An alanine, with just a methyl group for a side chain, sat at the heart of this site, on an alanine-rich helix of a GNAT-family N-acetylglutamate synthase from Micromonospora. Every verdict on binding here, like every structure, came from computation rather than measurement.

The target was this: MASIQVRPAGPGDHADLAALHEREWGGPYVVVHDTRYDLRELPTLVAVDGAGGFAGALVHRLADNGLEVVSLAATAPGNGAGSALLAAAEAVATAAGAGRLWLVTTNDNLRALRFYQRRGLRIVAVDPGAVDRARAAKPSIPRLGEDDIPLHDELRLERRLTGREVRP

And this was the starting minibinder, 73 residues long: MYLVYEDRDEDDNAYIYAVIYDPKTGFALNLPLAKFDADITDEELDEIIEKLYEKADKDPGFLVEKYEEVAKQ

Co-folded model of the target and the binder:
């Protein structure tokens, strides 16, 4: 079993983060729930594999008694970084006293829906047409997404945090 | 602090981890605890996780020993 360490991003991670964000989203900007985020301005967790290599990143935002996962990506599928990053984000949220971890994804993103639901997040809301509105603000958003699924809607997924007490 | 969680790979093999998080430094280590083949059910995994929480609450040294084992590699 591979050991993944997660830590806050530091200055040495900037190149790896920029490359990951460019590959995954075409740059440092993400538009979800009618909000435009600059990923460079938000707290970021970095996953490091057993050889010290960059394995992925999670960008988050603490607000309103919750932790929002703004972006999550791994350098390779199945490398364990996604699960490790999500677990670390839950720990960050719990230590901060937040009661939930949540995110928004799109109707086409089947890999994200599988990933999050298998890890205990549940769909709590749908915003029909949210991607159509986002496309007006970011015209580069394609009309077809994963598996040629027409992009239209946003889904909010959420997990209540366990309530398990912090152990020294 | 710690949290125990499960994860399944693409072949549905199941893994149990602990994440050990230090809020002062922001570091989190994912500590592999167990692996099971795809036949294990989610109910069986939940039961094992509850027993691991019970064990770790009674004997926190269990996680420290596992952490030291991983750190030597």

The binder laid its sheet across the target helix bearing that alanine, Ala87, while its third strand paired with the backbone of target Ile4 and Val6. Acidic binder residues met target arginines nearby. A script chose the substitutions, all in the binder, and built each variant on the running best.

We began with p.Thr25Gly, at a loop threonine that grazed target Pro8. The prediction: a worse binder. No reliable pose emerged, so we could only infer that glycine loosened the loop or removed something useful about threonine.

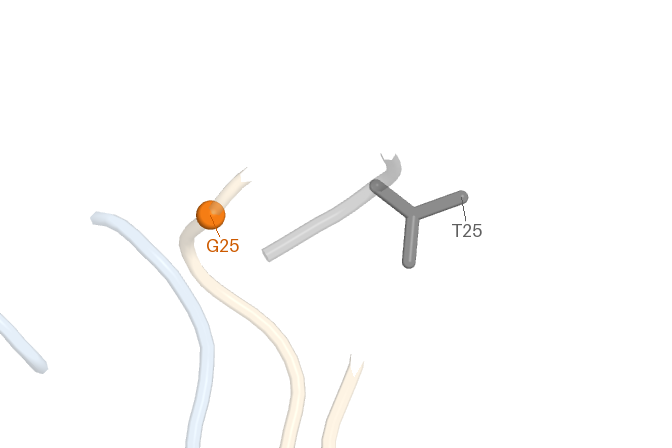
Here p.Thr25Gly is laid onto the earlier pose, old side chain gray and new orange, with no target residue (blue in other close-ups) near enough to draw. These views use one predicted model apiece and draw its polar contacts as dashes; the text counts only contacts that most of the models share.

Next came p.Gly26Ile with p.Tyr53Asp. The glycine had lightly brushed target Val6, Arg7 and Pro8, and the tyrosine had rested against target Arg164. Together, these substitutions were predicted to disfavor binding heavily. The complex could not be placed with confidence. Isoleucine may have crowded the strand, or aspartate may have sacrificed the ring's packing, but the pair left that open.

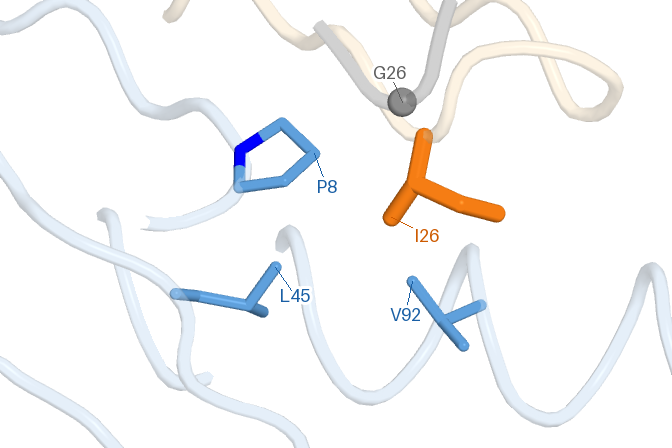
The p.Gly26Ile substitution appears with target Pro8, Leu45 and Val92.

With p.Thr25Gln we returned to the threonine beside target Pro8. In the modelled complex, this variant bound less favorably than the running best, again without a dependable pose. Since both a smaller and a longer residue had lost ground, threonine perhaps helped shape the loop.

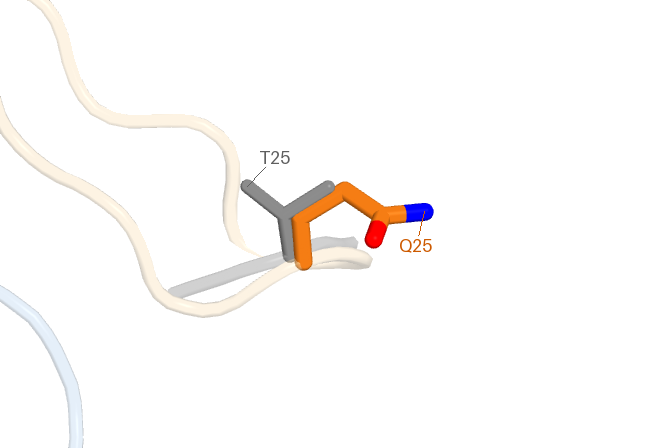
This is p.Thr25Gln, with no target residue close enough to show.

Then we had p.Asp7Glu and p.Ala34Leu. The first-strand aspartate had hydrogen-bonded to and nestled against target Ser83 and formed a salt bridge with target Arg119; the alanine had no lasting contact. Put simply, this binder was expected to stick less tightly. Glu7 kept the hydrogen bond but lost the bridge and the packing, a plausible cost, while Leu34 found no steady partner.

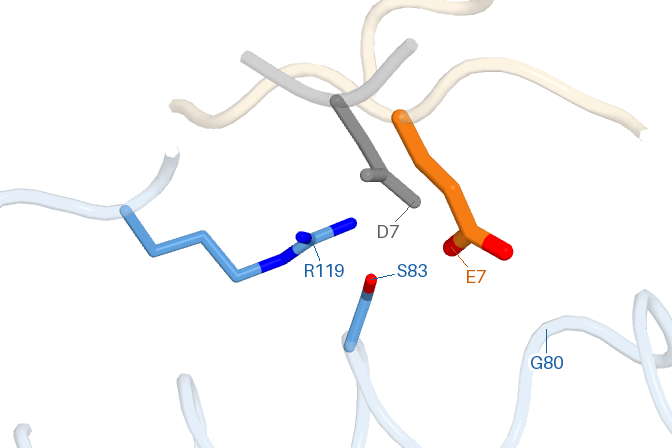
Target Gly80, Ser83 and Arg119 are drawn around p.Asp7Glu.

What about p.Asp7Glu alone, at that same contact with target Ser83 and Arg119? Carrying it, the binder formed a weaker predicted interaction than the running best. This time glutamate kept both the hydrogen bond and the bridge, and leaned on Arg119 instead of Ser83. A missing bridge therefore could not be the whole story; the longer side chain probably fitted less comfortably.

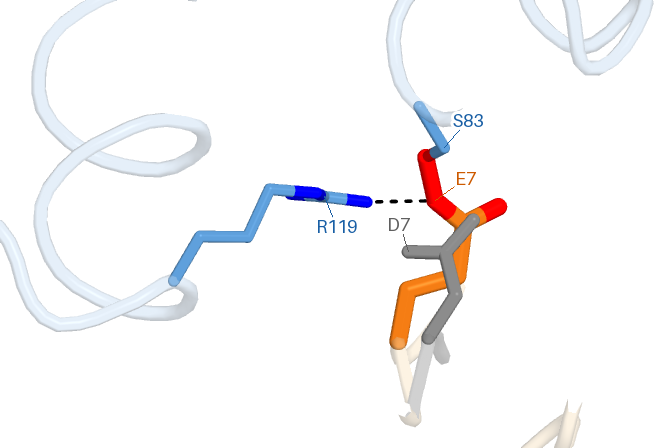
The single substitution p.Asp7Glu is shown with target Ser83 and Arg119.

The substitution p.Ala28Arg changed a third-strand alanine that paired its backbone with target Val6 and lay against target Ala88. Here's what it did: it sharply lowered predicted affinity. No trustworthy pose remained. A long, charged side chain presumably had no room where a methyl had fitted.

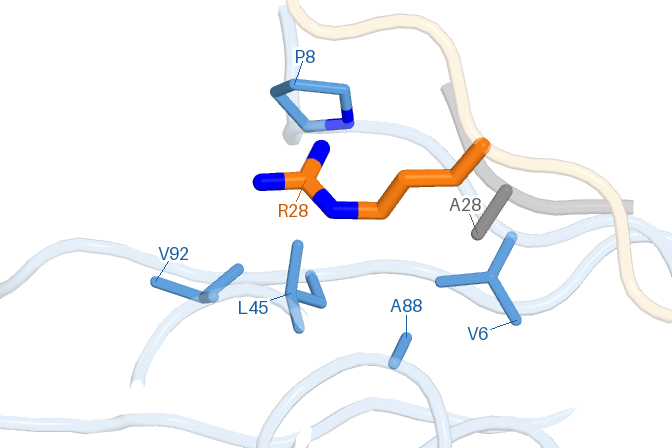
Around p.Ala28Arg are target Val6, Pro8, Leu45, Ala88 and Val92.

On the second strand came p.Val19Lys and p.Tyr21His. The valine had touched target Ala87, and the tyrosine had covered target Ala91, Val92 and Ala95. The computed result: a far worse binder, with no convincing pose. That nonpolar helix face likely offered little compensation for burying a charge or a more polar ring, though neither substitution was tested alone.

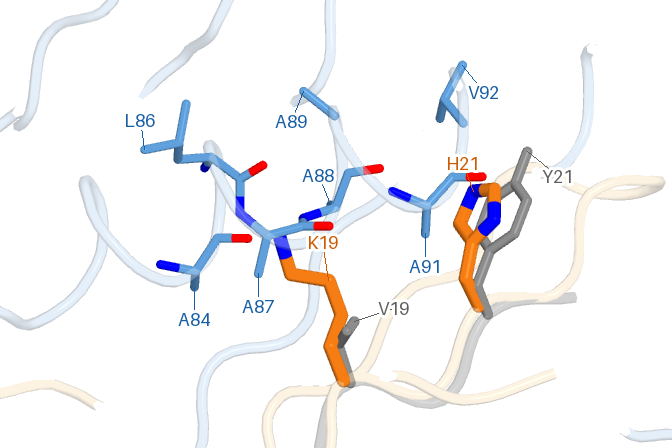
Laid onto the earlier pose, p.Val19Lys and p.Tyr21His appear with target Ala84, Leu86, Ala87, Ala88, Ala89, Ala91 and Val92.

Another variant combined p.Leu29Lys and p.Pro32Asp. The leucine had skimmed target Ser3 and Ile4, and the proline had sat against the target's Met1. In the prediction, this pair within the binding region strongly disfavored binding. The binder's placement became uncertain. Two new charges, or the loss of proline's rigidity, may have disturbed the pairing strand.

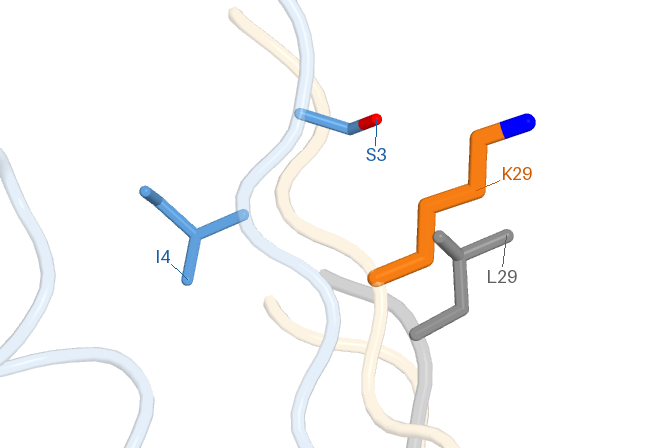
This view shows p.Leu29Lys with target Ser3 and Ile4.

Then p.Leu29Ala trimmed that same leucine next to target Ser3 and Ile4. In the computed complex, the variant bound about as favorably as the running best, which stayed in place. Ala29 grazed target Gln5, binder Met1 picked up target Arg164, and binder Phe27 let go of target Arg7. Leucine's bulk apparently contributed little here.

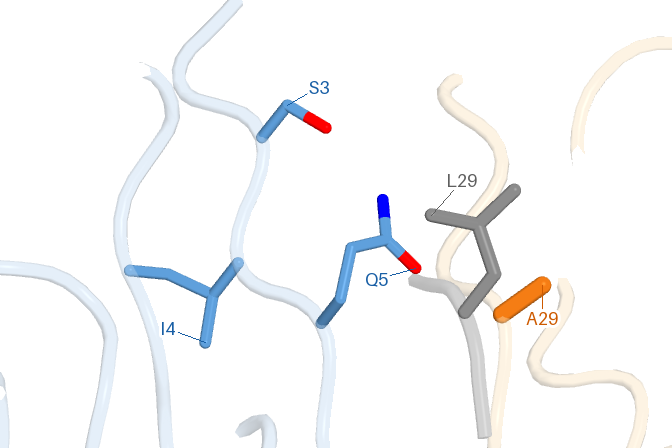
Target Ser3, Ile4 and Gln5 accompany p.Leu29Ala.

We moved to p.Tyr2Trp with p.Leu29Met. The tyrosine had no steady target contact, and the leucine had only its light touch on target Ser3 and Ile4. In plain terms, the pair made the modelled binder stick less tightly. Yet Trp2 gained packing and a backbone hydrogen bond with target Val166, which binder Ala56 also reached, while Met29 brushed target Ser3, Ile4 and Gln5. The contacts did not explain the loss.

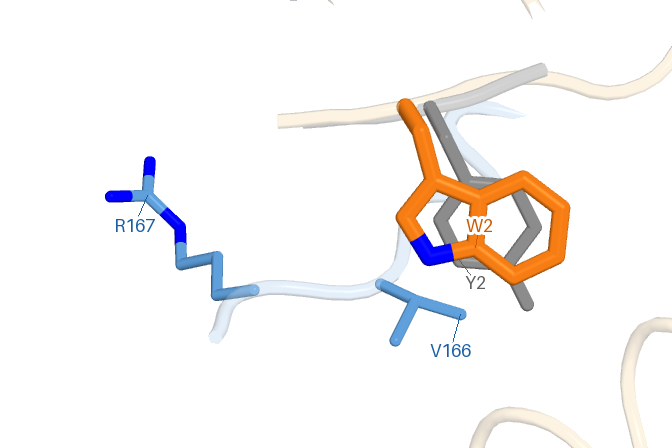
Here is p.Tyr2Trp beside target Val166 and Arg167.

With p.Val19Leu, the valine resting on target Ala87 grew by one carbon. Carrying this substitution, the binder formed a far stronger predicted interaction, and it became the running best. Leu19 spanned target Ala87 and Ala88. Binder Asn30 also settled against target Ile4, and binder Pro32 against target Ala2 and Ser3. In exchange, binder Met1 and Leu3 left target Ala91, and binder Asp7 stopped packing against target Ser83. Leucine probably filled space left by the short alanine side chains and seated the sheet better.

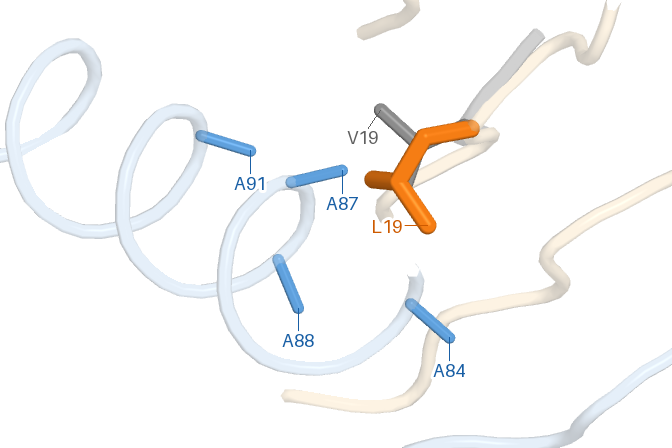
The p.Val19Leu substitution is shown with target Ala84, Ala87, Ala88 and Ala91.

On that background, p.Asp57Asn neutralized a helix aspartate that now bridged to target Arg167. Here's what that did: it lowered the computed affinity. Asn57 merely skimmed target Val166. Binder Met1 and Leu3 regained target Ala91, that methionine left target Ala95, and binder Glu50 bridged to target Arg164. Because asparagine is nearly aspartate's size, the lost charge was the likely cause.

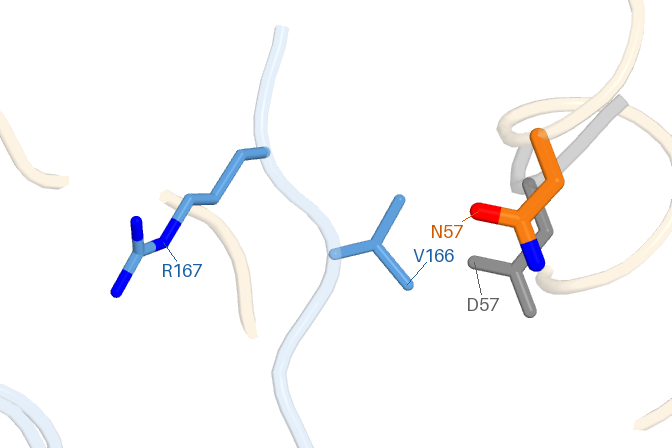
Target Val166 and Arg167 are drawn with p.Asp57Asn.

Next were p.Tyr2Leu and p.Leu19Phe. In the running best, the tyrosine lay against target Arg167 and shared a backbone hydrogen bond with it, while the leucine covered target Ala87 and Ala88. The prediction: a much worse binder. Leu2 kept the packing but lost the bond, and Phe19 still touched both alanines. Among other shifts, binder Leu3 left target Glu90, and binder Arg8 approached the like-charged target Arg118. The rigid ring may have been too bulky, although the change at position 2 could have shared the blame.

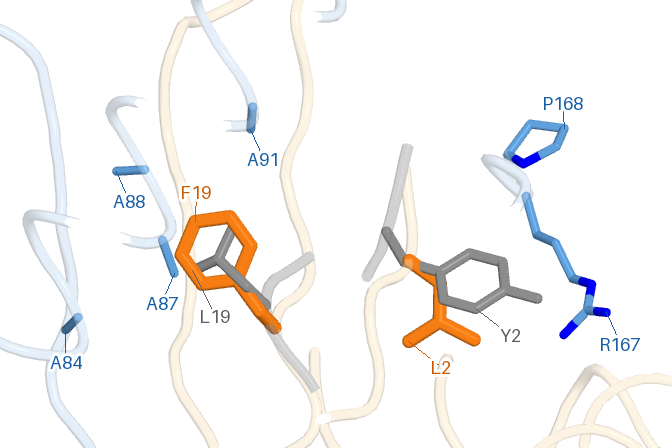
Both p.Tyr2Leu and p.Leu19Phe appear with target Ala84, Ala87, Ala88, Ala91, Arg167 and Pro168.

Then came p.Leu29Asn with p.Lys66Tyr. The leucine had brushed target Ser3, Ile4 and Gln5; the lysine, on the second helix, had no lasting partner on the target. These substitutions were predicted to favor binding, and both were carried forward. Asn29 hydrogen-bonded to target Gln5, while Tyr66 made no steady contact. Binder Leu3 gained target Ala87 and Glu165, as binder Lys35 and Val70 released target Met1 and Gln5, respectively. The new hydrogen bond might have helped, but the credit could not be divided.

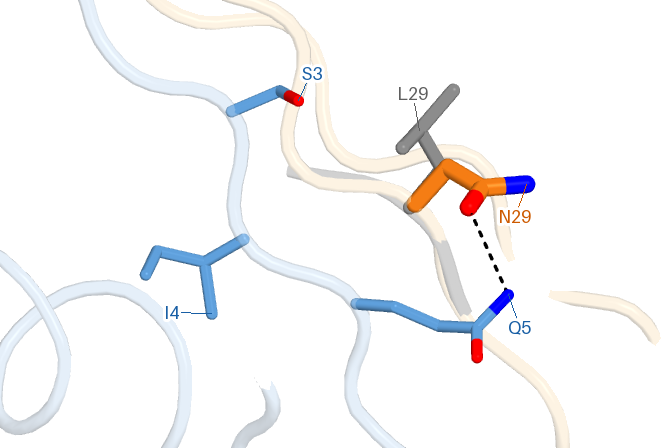
This is p.Leu29Asn alongside target Ser3, Ile4 and Gln5.

The substitution p.Asn29Thr replaced the asparagine bonded to target Gln5. As modelled, this variant bound about as favorably as the running best, and it was not kept. Thr29 only grazed target Ser3, Ile4 and Gln5, which suggested that the hydrogen bond was dispensable.

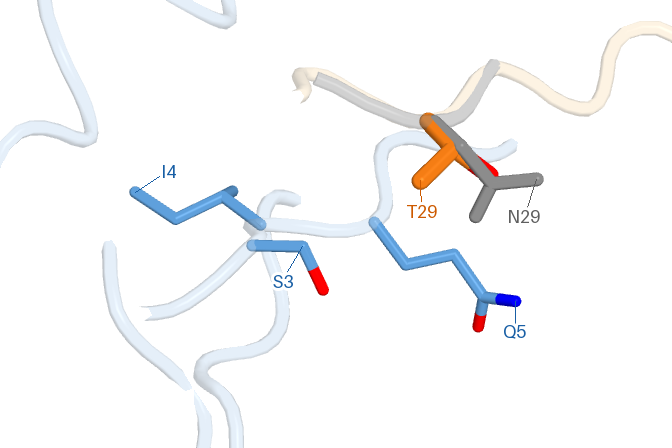
Here p.Asn29Thr is seen with target Ser3, Ile4 and Gln5.

We then had p.Asn29Ile and p.Asp57Glu, changing the partners of target Gln5 and Arg167, respectively. Put simply, the binder was predicted to stick more tightly, and it became the running best. Ile29 rested on target Ser3 and Gln5, and Glu57 preserved the salt bridge. Branched isoleucine suits a strand, and glutamate may have reached the arginine more easily; either could have supplied the gain.

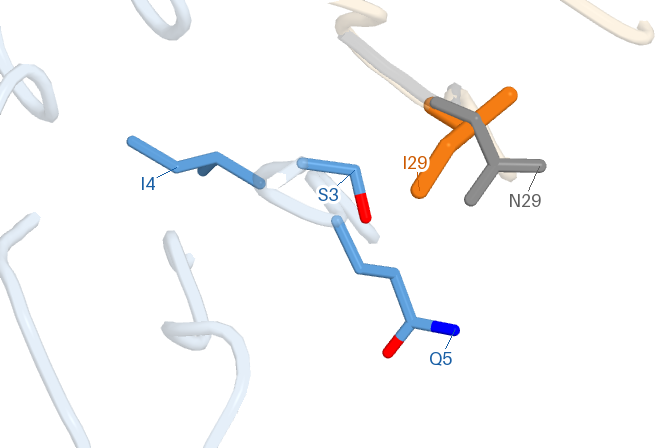
Target Ser3, Ile4 and Gln5 are shown next to p.Asn29Ile.

Another variant paired p.Tyr5Asp with p.Glu10Met. The tyrosine had lain on target Ala87, and the loop glutamate had bridged to target Arg114. Carrying both, the binder formed a far weaker computed interaction than the running best. Asp5 had no steady contact, and Met10 just brushed target Arg111. Binder Asp12 switched from target Arg118 to Arg114, binder Arg8 drew near target Arg118, and binder Ile29 slipped off target Gln5. Uncovering the helix and removing an acid plausibly both hurt.

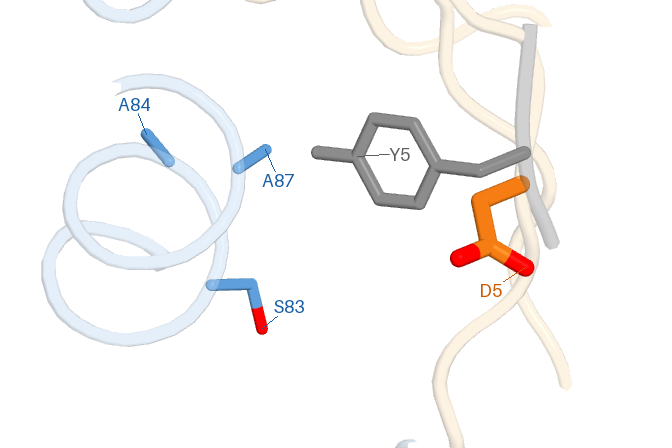
The p.Tyr5Asp substitution appears with target Ser83, Ala84 and Ala87.

So the overall best carried p.Val19Leu, p.Leu29Ile, p.Asp57Glu and p.Lys66Tyr. It was predicted to bind far better than the start, with a confidently modelled interface.

Its sequence was this: MYLVYEDRDEDDNAYIYALIYDPKTGFAINLPLAKFDADITDEELDEIIEKLYEKAEKDPGFLVEYYEEVAKQ

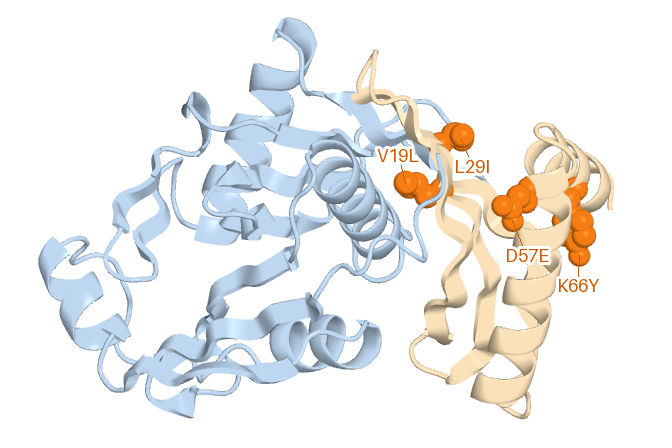
The whole final complex shows the target in pale blue, the binder in pale orange, and side chains that differ from the start as orange spheres.

What, then, did this target want? Over its alanine-rich helix, the predictions favored nonpolar cover of the right size. Leucine at binder position 19 was the one gain traced to a single substitution, and it worked alongside Leu3, Tyr5 and Tyr21. Along the target's exposed strand, they favored backbone pairing through binder positions 28 and 30, with a small side chain at 28 and threonine in the loop at 25. Position 29 tolerated several uncharged residues. Facing the target's arginines, they favored binder acids: aspartate specifically at 7, a negative charge at 57, and probably Glu10 and Asp12.

The predictions argued against lengthening binder Asp7, neutralizing position 57 or putting arginine at 28. With less certainty, because those substitutions came in pairs, they also argued against bulk at binder position 26, an aromatic ring at 19, and new charges on the pairing strand or over the target's alanines.